The target was a transposase IS200-like domain-containing protein.

Target sequence: MRQGQRREKEPKPKTCASGRKRKMSTKYKIRDQSKLHSITFSVVEWVDVFTRNLYKDILVENLKYCQENKGLILYAWCIMTNHVHLIICSEEGYNQEDILRDFKKFTSKKLVSVIEDNNQESRKNWMLWLFRSAGEKNGNNKNHQFWQQDNHPIELSTNEMMQQRLDYIHNNPVEAGIVDNPEDYLYSSARDYAGIKGLLEVEFIQ

Starting minibinder sequence: GEAVLDRIERILDEAEALLPEDEEYQDAVAFARRLLERVRAAGEEESAPDRFRFILEWLEEYAREAQ

The predicted pose of the binder on its target:
């Protein structure tokens, strides 16, 4: 008779899209609104807009607005100098792609406007030119494109995927040399996961 | 072709030397170098003059005003 000192669950790993071809358009689509998704989107040409707190604060304010008004459930976030990492879900009745579209649309217009009006932003001429050029090249924007179009969603179907992605996102500022420890960075959820109150309320991954 | 990218690189080398202690200036030079690297990797030499025009003009004007 053998007593299990450690009882392991079935070792079979879970796969969400077993057998599907990569050429499907689904690599850029959220198919299950009940699942957490890792999201990454970047500024056009990877311009380092977010080296200034003023611009990062605009993103924080709008994430908070989405939590309060658009059904966003935020599990993790990190604002890097030229891109944003999120782990999200949506409340029942809301669509994660719609939330992201609204967020990117509003923040794009707001950031372009703030950059244009910021007398302390000496980079405005060359940044705005790149945004305008990107908009013209893609044909999807009238005058400027601020964000690259893709959100690179990754469905997080297992606790292991969730934990690995969470650790990756929070360690980004350390790997970039911005801070020594993840929780030292004000513009991410690493503080919250370390027991320090951060800038945004988050739902903890368990 | 490749000659225009080499010229842009030499301009960036000269620009970098002008204000070695100015963080905002050096950040812009670093960005321009990363853009140049992507343009080379993608083989997009023909678009380079337009894509670099305003940032190179900004670097020149910034350095002039810092003096």
């Amino acid at each position: 008779m053998r007593q299990g000192q450690r009882r392991e669950k079935e070792p079979k790993p879970k796969t969400c899209a077993s057998g599907r071809k990569r050429k499907m358009s689904t690599k850029y689509k959220i198919r299950d609104q009940s699942k957490l998704h890792s999201i990454t989107f970047s500024v056009v040409e990877w311009v380092d807009v977010f080296t200034r707190n003023l611009y990062k604060d605009i993103l924080v304010e709008n994430l908070k607005y989405c939590q309060e008004n658009k059904g966003l459930i935020l599990y993790a976030w990190c604002i890097m100098t030229n891109h944003v990492h999120l782990i999200i879900c949506s409340e029942e009745g809301y669509n994660q792609e719609d939330i992201l579209r609204d967020f990117k649309k509003f923040t794009s217009k707001k950031l372009v406007s703030v950059i244009e009006d910021n007398n302390q932003e000496s980079r405005k001429n060359w940044m705005l030119w790149l945004f305008r050029s990107a908009g013209e090249k893609n044909g999807n924007n009238k005058n400027h494109q601020f964000w690259q179009q893709d959100n690179h969603p990754i469905e997080l179907s297992t606790n292991e995927m969730m934990q690995q992605r969470l650790d990756y996102i929070h360690n980004n500022p350390v790997e970039a040399g911005i801070v020594d420890n993840p929780e030292d960075y004000l513009y991410s959820s690493a503080r919250d996961y370390a027991g320090i109150k951060g800038l945004l309320e988050v739902e903890f991954i368990q | 072709g490749e000659a225009v990218l080499d010229r842009i690189e030499r301009i960036l080398d000269e620009a970098e030397a002008l204000l070695p202690e100015d963080e905002e200036y050096q950040d812009a030079v670093a960005f321009a170098r990363r853009l140049l690297e992507r343009v080379r990797a993608a083989g997009e030499e023909e678009s380079a003059p337009d894509r670099f025009r305003f940032i190179l003009e900004w670097l020149e004007e910034y350095a002039r005003e810092a003096q």

All structures and outcomes here were predicted by computation, and none was measured.

The first variant carried F54P, in the binder's third helix, where phenylalanine had rested against the target's Trp126 and Trp129. It ranked far higher than the starting design and became the incumbent, the design on which further edits were made. Pro54 packed against target Ser133, and its backbone formed a hydrogen bond with Trp129, presumably through the carbonyl, since proline has no amide hydrogen. Elsewhere, binder Glu24 gained a hydrogen bond to target Asn125, while binder Arg38 lost one to the backbone of target Glu45. The compact ring may have let the helix sit more snugly against the target.

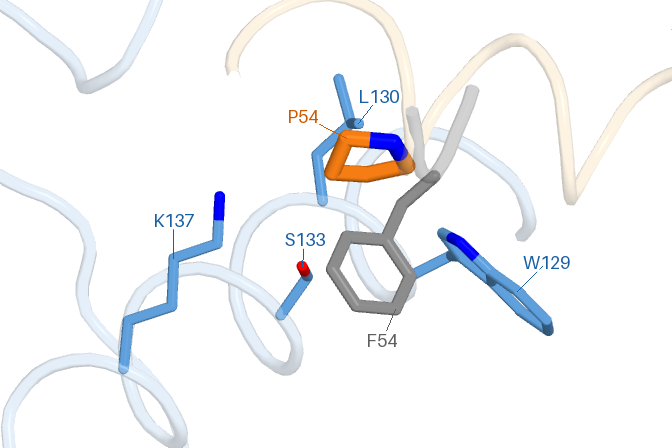
F54P with target Trp129, Leu130, Ser133 and Lys137, the old binder laid onto the new pose (old side chain gray, new orange, target residues blue). Each close-up shows one of several predicted models, with close polar atoms joined by dashes; the text follows the consensus of the predictions, so the two can differ.

In the binder's second helix, L35F enlarged a leucine that only grazed target Glu45. The ranking hardly moved, and the incumbent stayed. Phe35 lay against target Glu45 and Trp46, and binder Arg38 gained a hydrogen bond to the Trp46 backbone and a salt bridge with target Asp48. These additional contacts brought no evident gain in predicted binding.

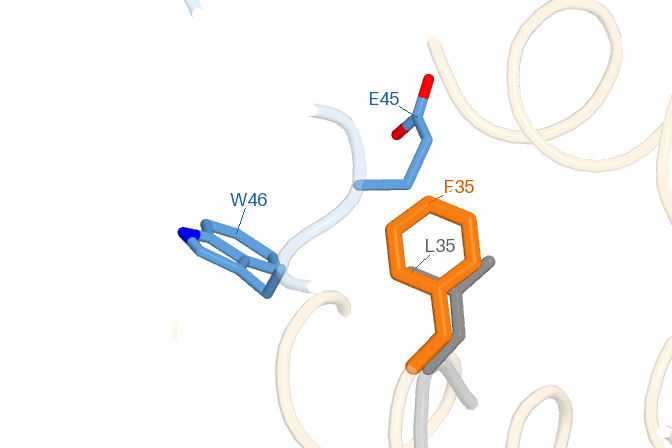
L35F beside target Glu45 and Trp46.

R38W replaced a second-helix arginine that leaned on target Trp46. This variant ranked lower and was dropped. The new tryptophan also met Trp46, as did binder Arg51, so lost packing did not explain the result. Arginine's positive charge may have suited a loop bearing the target's acidic Glu45 and Asp48.

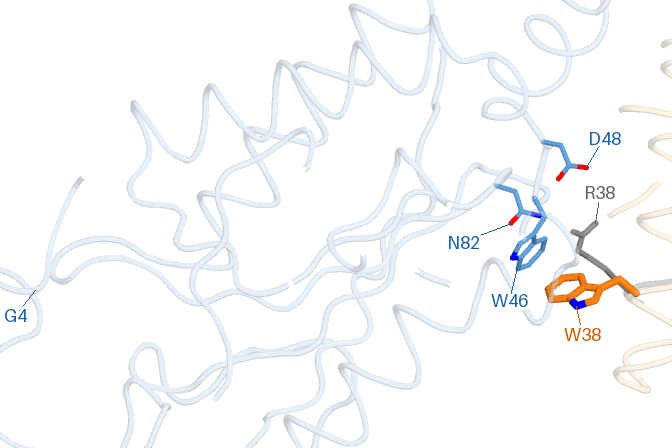
R38W with target Gly4, Trp46, Asp48 and Asn82.

F31L changed the second-helix phenylalanine that sat among the target's Val47, Trp126 and Leu130. It ranked far lower than the incumbent. No reliable bound arrangement emerged, so the leucine's contacts could not be read. Leucine is hydrophobic too, which suggested that the flat shape of the ring mattered.

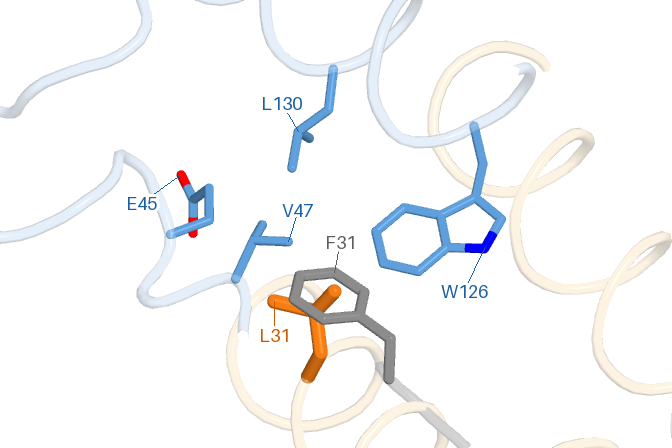
F31L among target Glu45, Val47, Trp126 and Leu130.

F31T put a small polar residue in place of the same ring, which touched target Val47, Trp126 and Leu130. The result was a far lower ranking, and Phe31 stayed. The binder's placement was again uncertain. Threonine was probably too short to fill the space, and its branching next to the backbone tends to disfavor helices.

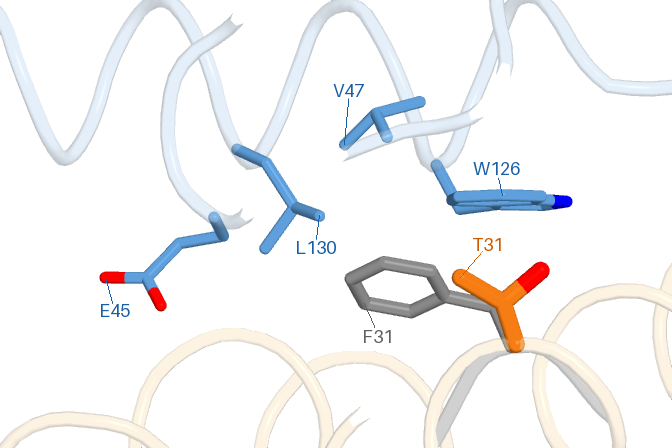
F31T laid onto the earlier design's pose, with target Glu45, Val47, Trp126 and Leu130.

L35A trimmed the binder leucine that brushed target Glu45. The variant ranked about level with the incumbent and was not kept. Ala35 had no consistent contact with the target, though binder Arg51 now reached target Trp46. With both a larger and a smaller residue tolerated, position 35 appeared to contribute little.

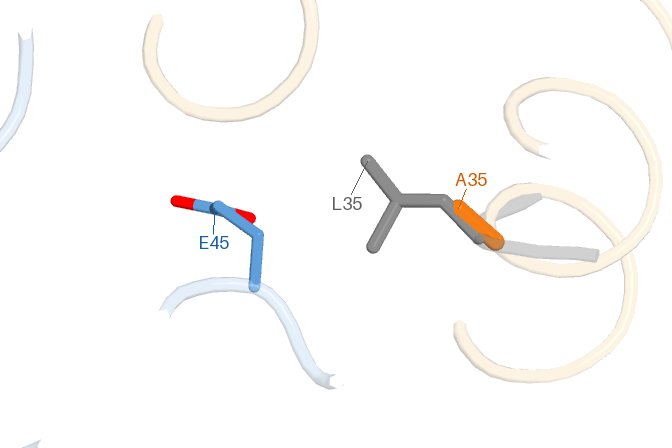
L35A next to target Glu45.

R38H exchanged the binder arginine lying against target Trp46 for histidine. It ranked lower, leaving Arg38 in place. His38 made only glancing contact with Trp46. Histidine is shorter and mostly uncharged, and together with the tryptophan result this suggested a preference for a long, flexible, positive side chain.

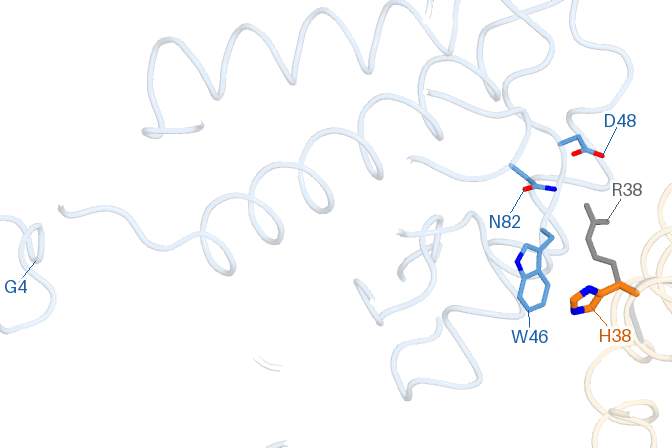
R38H with target Gly4, Trp46, Asp48 and Asn82.

P54Q removed the binder proline that touched target Ser133 and hydrogen-bonded through its backbone to Trp129. The variant ranked far lower and was set aside. Gln54 packed against target Trp126 and Trp129, as the original phenylalanine had, and the binder shifted. Its Glu24 and Trp58 gave up contacts with target Asn125 for hydrogen bonds to Ser122, and its Arg51 came near the like-charged target Lys137. A longer side chain at position 54 seemed to push the binder back toward its starting arrangement.

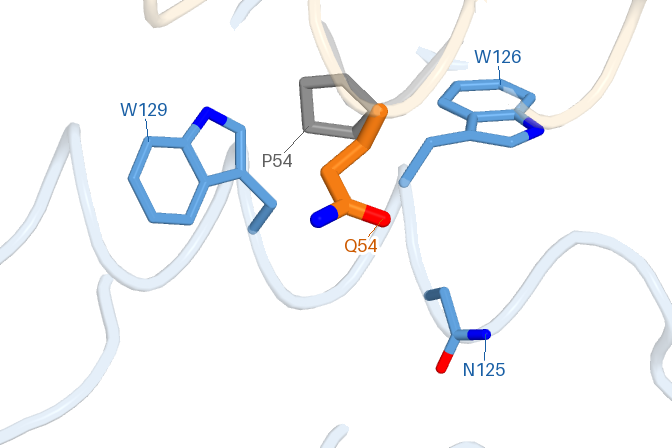
P54Q with target Asn125, Trp126 and Trp129, the old binder laid onto the new pose.

F31W placed a larger aromatic group where binder Phe31 met target Val47, Trp126 and Leu130. This ranked far lower, and the incumbent stood. The complex could not be modelled with confidence. Aromatic character alone was apparently insufficient, and the double ring may have been too bulky for the site.

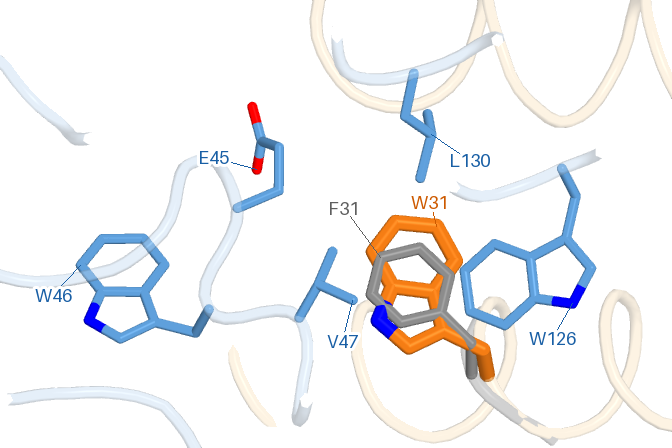
F31W among target Glu45, Trp46, Val47, Trp126 and Leu130.

On the binder's third helix, E57F replaced a glutamate that scarcely reached target Trp129. The variant ranked higher and took over as the incumbent, carrying F54P with it. Phe57 packed against Trp129, and binder Asp27 picked up a contact with target Arg123. A phenyl ring probably covered the broad tryptophan surface better than a charged carboxylate could.

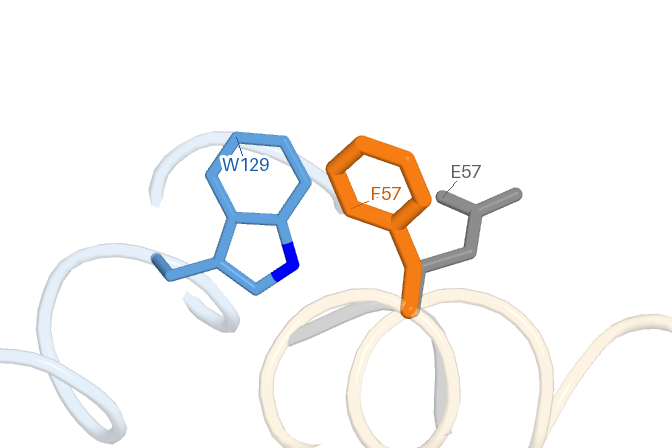
E57F beside target Trp129.

F57L swapped that binder ring, which rested on target Trp129, for an aliphatic side chain. A lower ranking followed, so Phe57 was retained. Leu57 only skimmed Trp129, much as glutamate had. The position seemed to need the reach or flat face of a ring, beyond simple hydrophobicity.

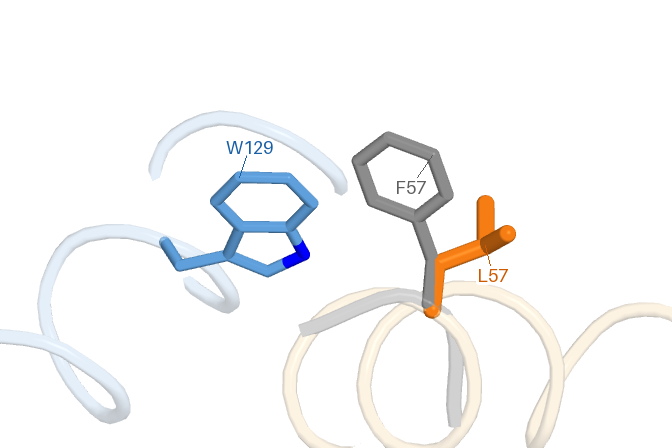
F57L beside target Trp129.

P54A substituted alanine for the binder proline, which had a backbone hydrogen bond to target Trp129 and packed against Ser133. It ranked far lower and was discarded. Ala54 touched Trp129 but made neither of those interactions. Binder Arg38 traded packing on target Trp46 for polar contacts with that loop, while binder Arg51 met Trp46 and lost its salt bridge to target Glu45. Small size alone apparently did not reproduce proline's fit.

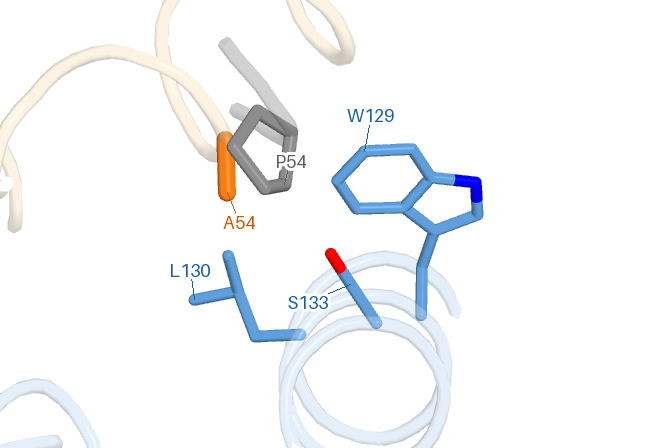
P54A with target Trp129, Leu130 and Ser133.

F31H introduced a polar ring where binder Phe31 then contacted target Glu45, Val47, Trp126 and Leu130. It ranked higher, and the edit joined F54P and E57F in the incumbent. His31 kept only the Val47 and Trp126 contacts, and binder Arg51 lost its salt bridge to Glu45, so the contacts did not explain the gain. Histidine does share phenylalanine's single flat ring, which may be why it fitted where leucine, threonine and tryptophan had not.

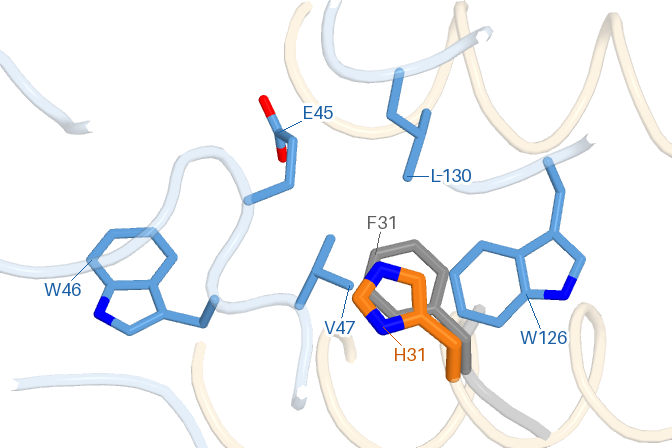
F31H among target Glu45, Trp46, Val47, Trp126 and Leu130.

P54A was then made in the His31 binder, where proline still engaged target Trp129 and Ser133. The variant ranked lower, though less steeply than before, and Pro54 remained. This time Ala54 preserved the backbone hydrogen bond to Trp129 but again missed Ser133. That suggested proline offered something beyond the hydrogen bond, perhaps its packing or its restraint of the backbone.

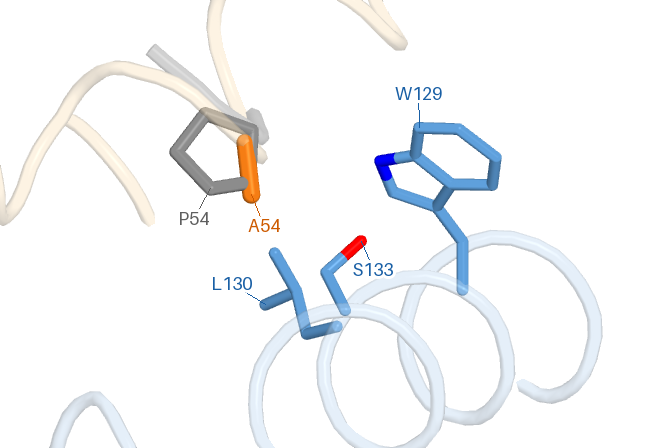
P54A in the His31 binder, with target Trp129, Leu130 and Ser133.

D27S shortened a second-helix aspartate that lay at the fringe of target Ser122, Arg123 and Trp126. Ranking higher, this variant became the incumbent. Ser27 formed a hydrogen bond with Trp126. Nearby, binder Glu23 settled against target Ser122, and binder Glu24 added packing with target Asn125 and a hydrogen bond to its backbone. The small, neutral hydroxyl probably supplied a polar partner while letting this end of the helix draw closer.

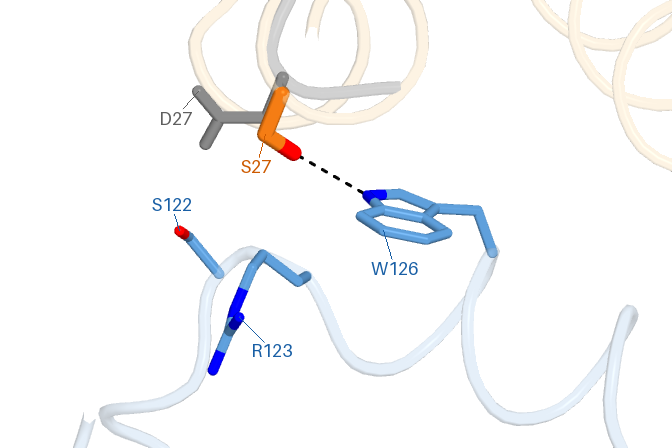
D27S with target Ser122, Arg123 and Trp126.

H31F restored phenylalanine where the binder's histidine touched target Val47 and Trp126. The two designs ranked about the same, so His31 stayed. Phe31 added a contact with target Leu130, binder Glu24 hydrogen-bonded to the backbone of target Trp126, and binder Arg51 packed and formed a salt bridge with target Glu45. Histidine's earlier advantage thus seemed to depend on the surrounding sequence, since either ring served once Ser27 was present.

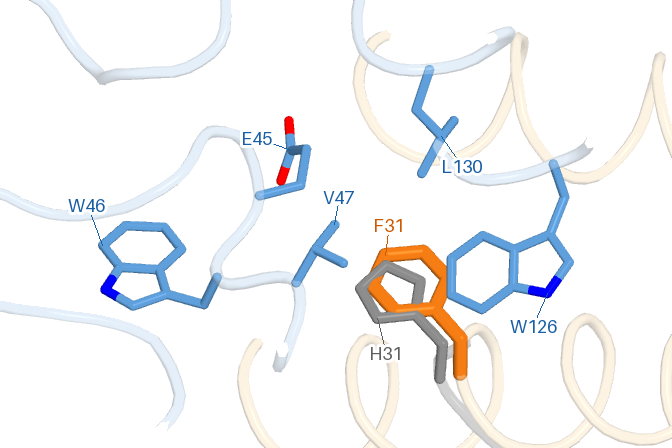
H31F among target Glu45, Trp46, Val47, Trp126 and Leu130.

F57Y added a hydroxyl to the binder ring lying against target Trp129. The ranking was essentially unchanged, and the incumbent kept Phe57. Tyr57 packed against the same tryptophan, implying that the ring did the work and the hydroxyl mattered little.

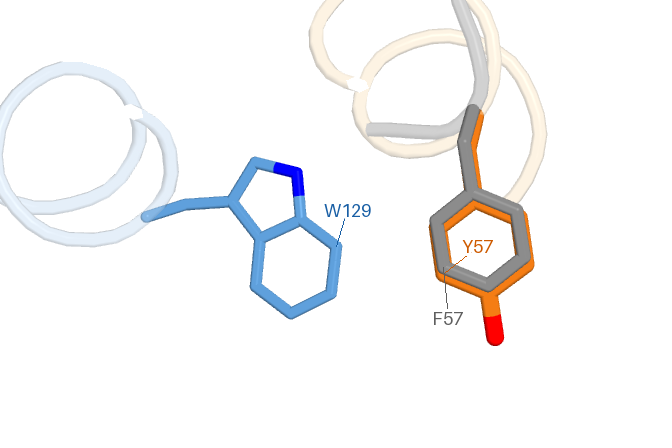
F57Y beside target Trp129.

The best design overall combined D27S, F31H, F54P and E57F. It ranked far higher than the start, and its interface was predicted with confidence.

Final sequence: GEAVLDRIERILDEAEALLPEDEEYQSAVAHARRLLERVRAAGEEESAPDRFRPILFWLEEYAREAQ

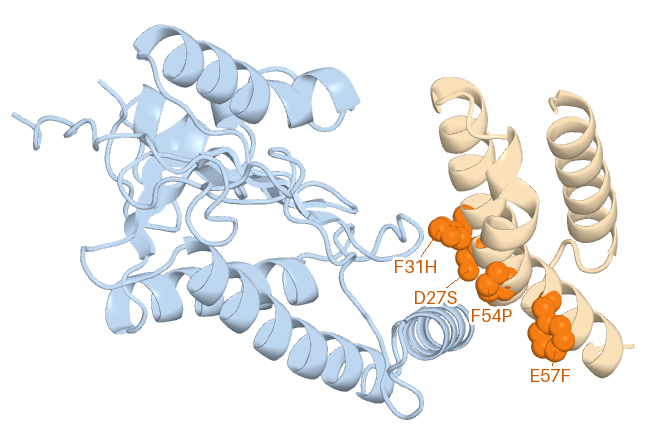
The final complex, with the target pale blue, the binder pale orange and the side chains that differ from the start as orange spheres.

The predictions favored a binder that closely covered the target helix bearing Asn125, Trp126, Trp129, Leu130 and Ser133. On the binder's third helix, they preferred proline at position 54, against target Trp129 and Ser133, and phenylalanine or tyrosine at 57, against Trp129. On its second helix, they favored serine at 27, hydrogen-bonded to target Trp126, and a single flat ring, histidine or phenylalanine, at 31, against target Val47 and Trp126. Arginine was preferred at 38, beside target Trp46 in its acidic loop, while position 35 tolerated both small and large nonpolar residues.

Other binder residues contributed contacts but were never varied. Ala28, Ile55 and Trp58 packed around target Trp126, Glu23 and Glu24 hydrogen-bonded to target Ser122 and Asn125 respectively, and Arg34 paired with target Asp48.

The choices most costly to predicted binding were leucine, threonine or tryptophan at binder position 31, and phenylalanine, glutamine or alanine at 54. The predictions also disfavored aspartate at 27, tryptophan or histidine at 38, and glutamate or leucine at 57.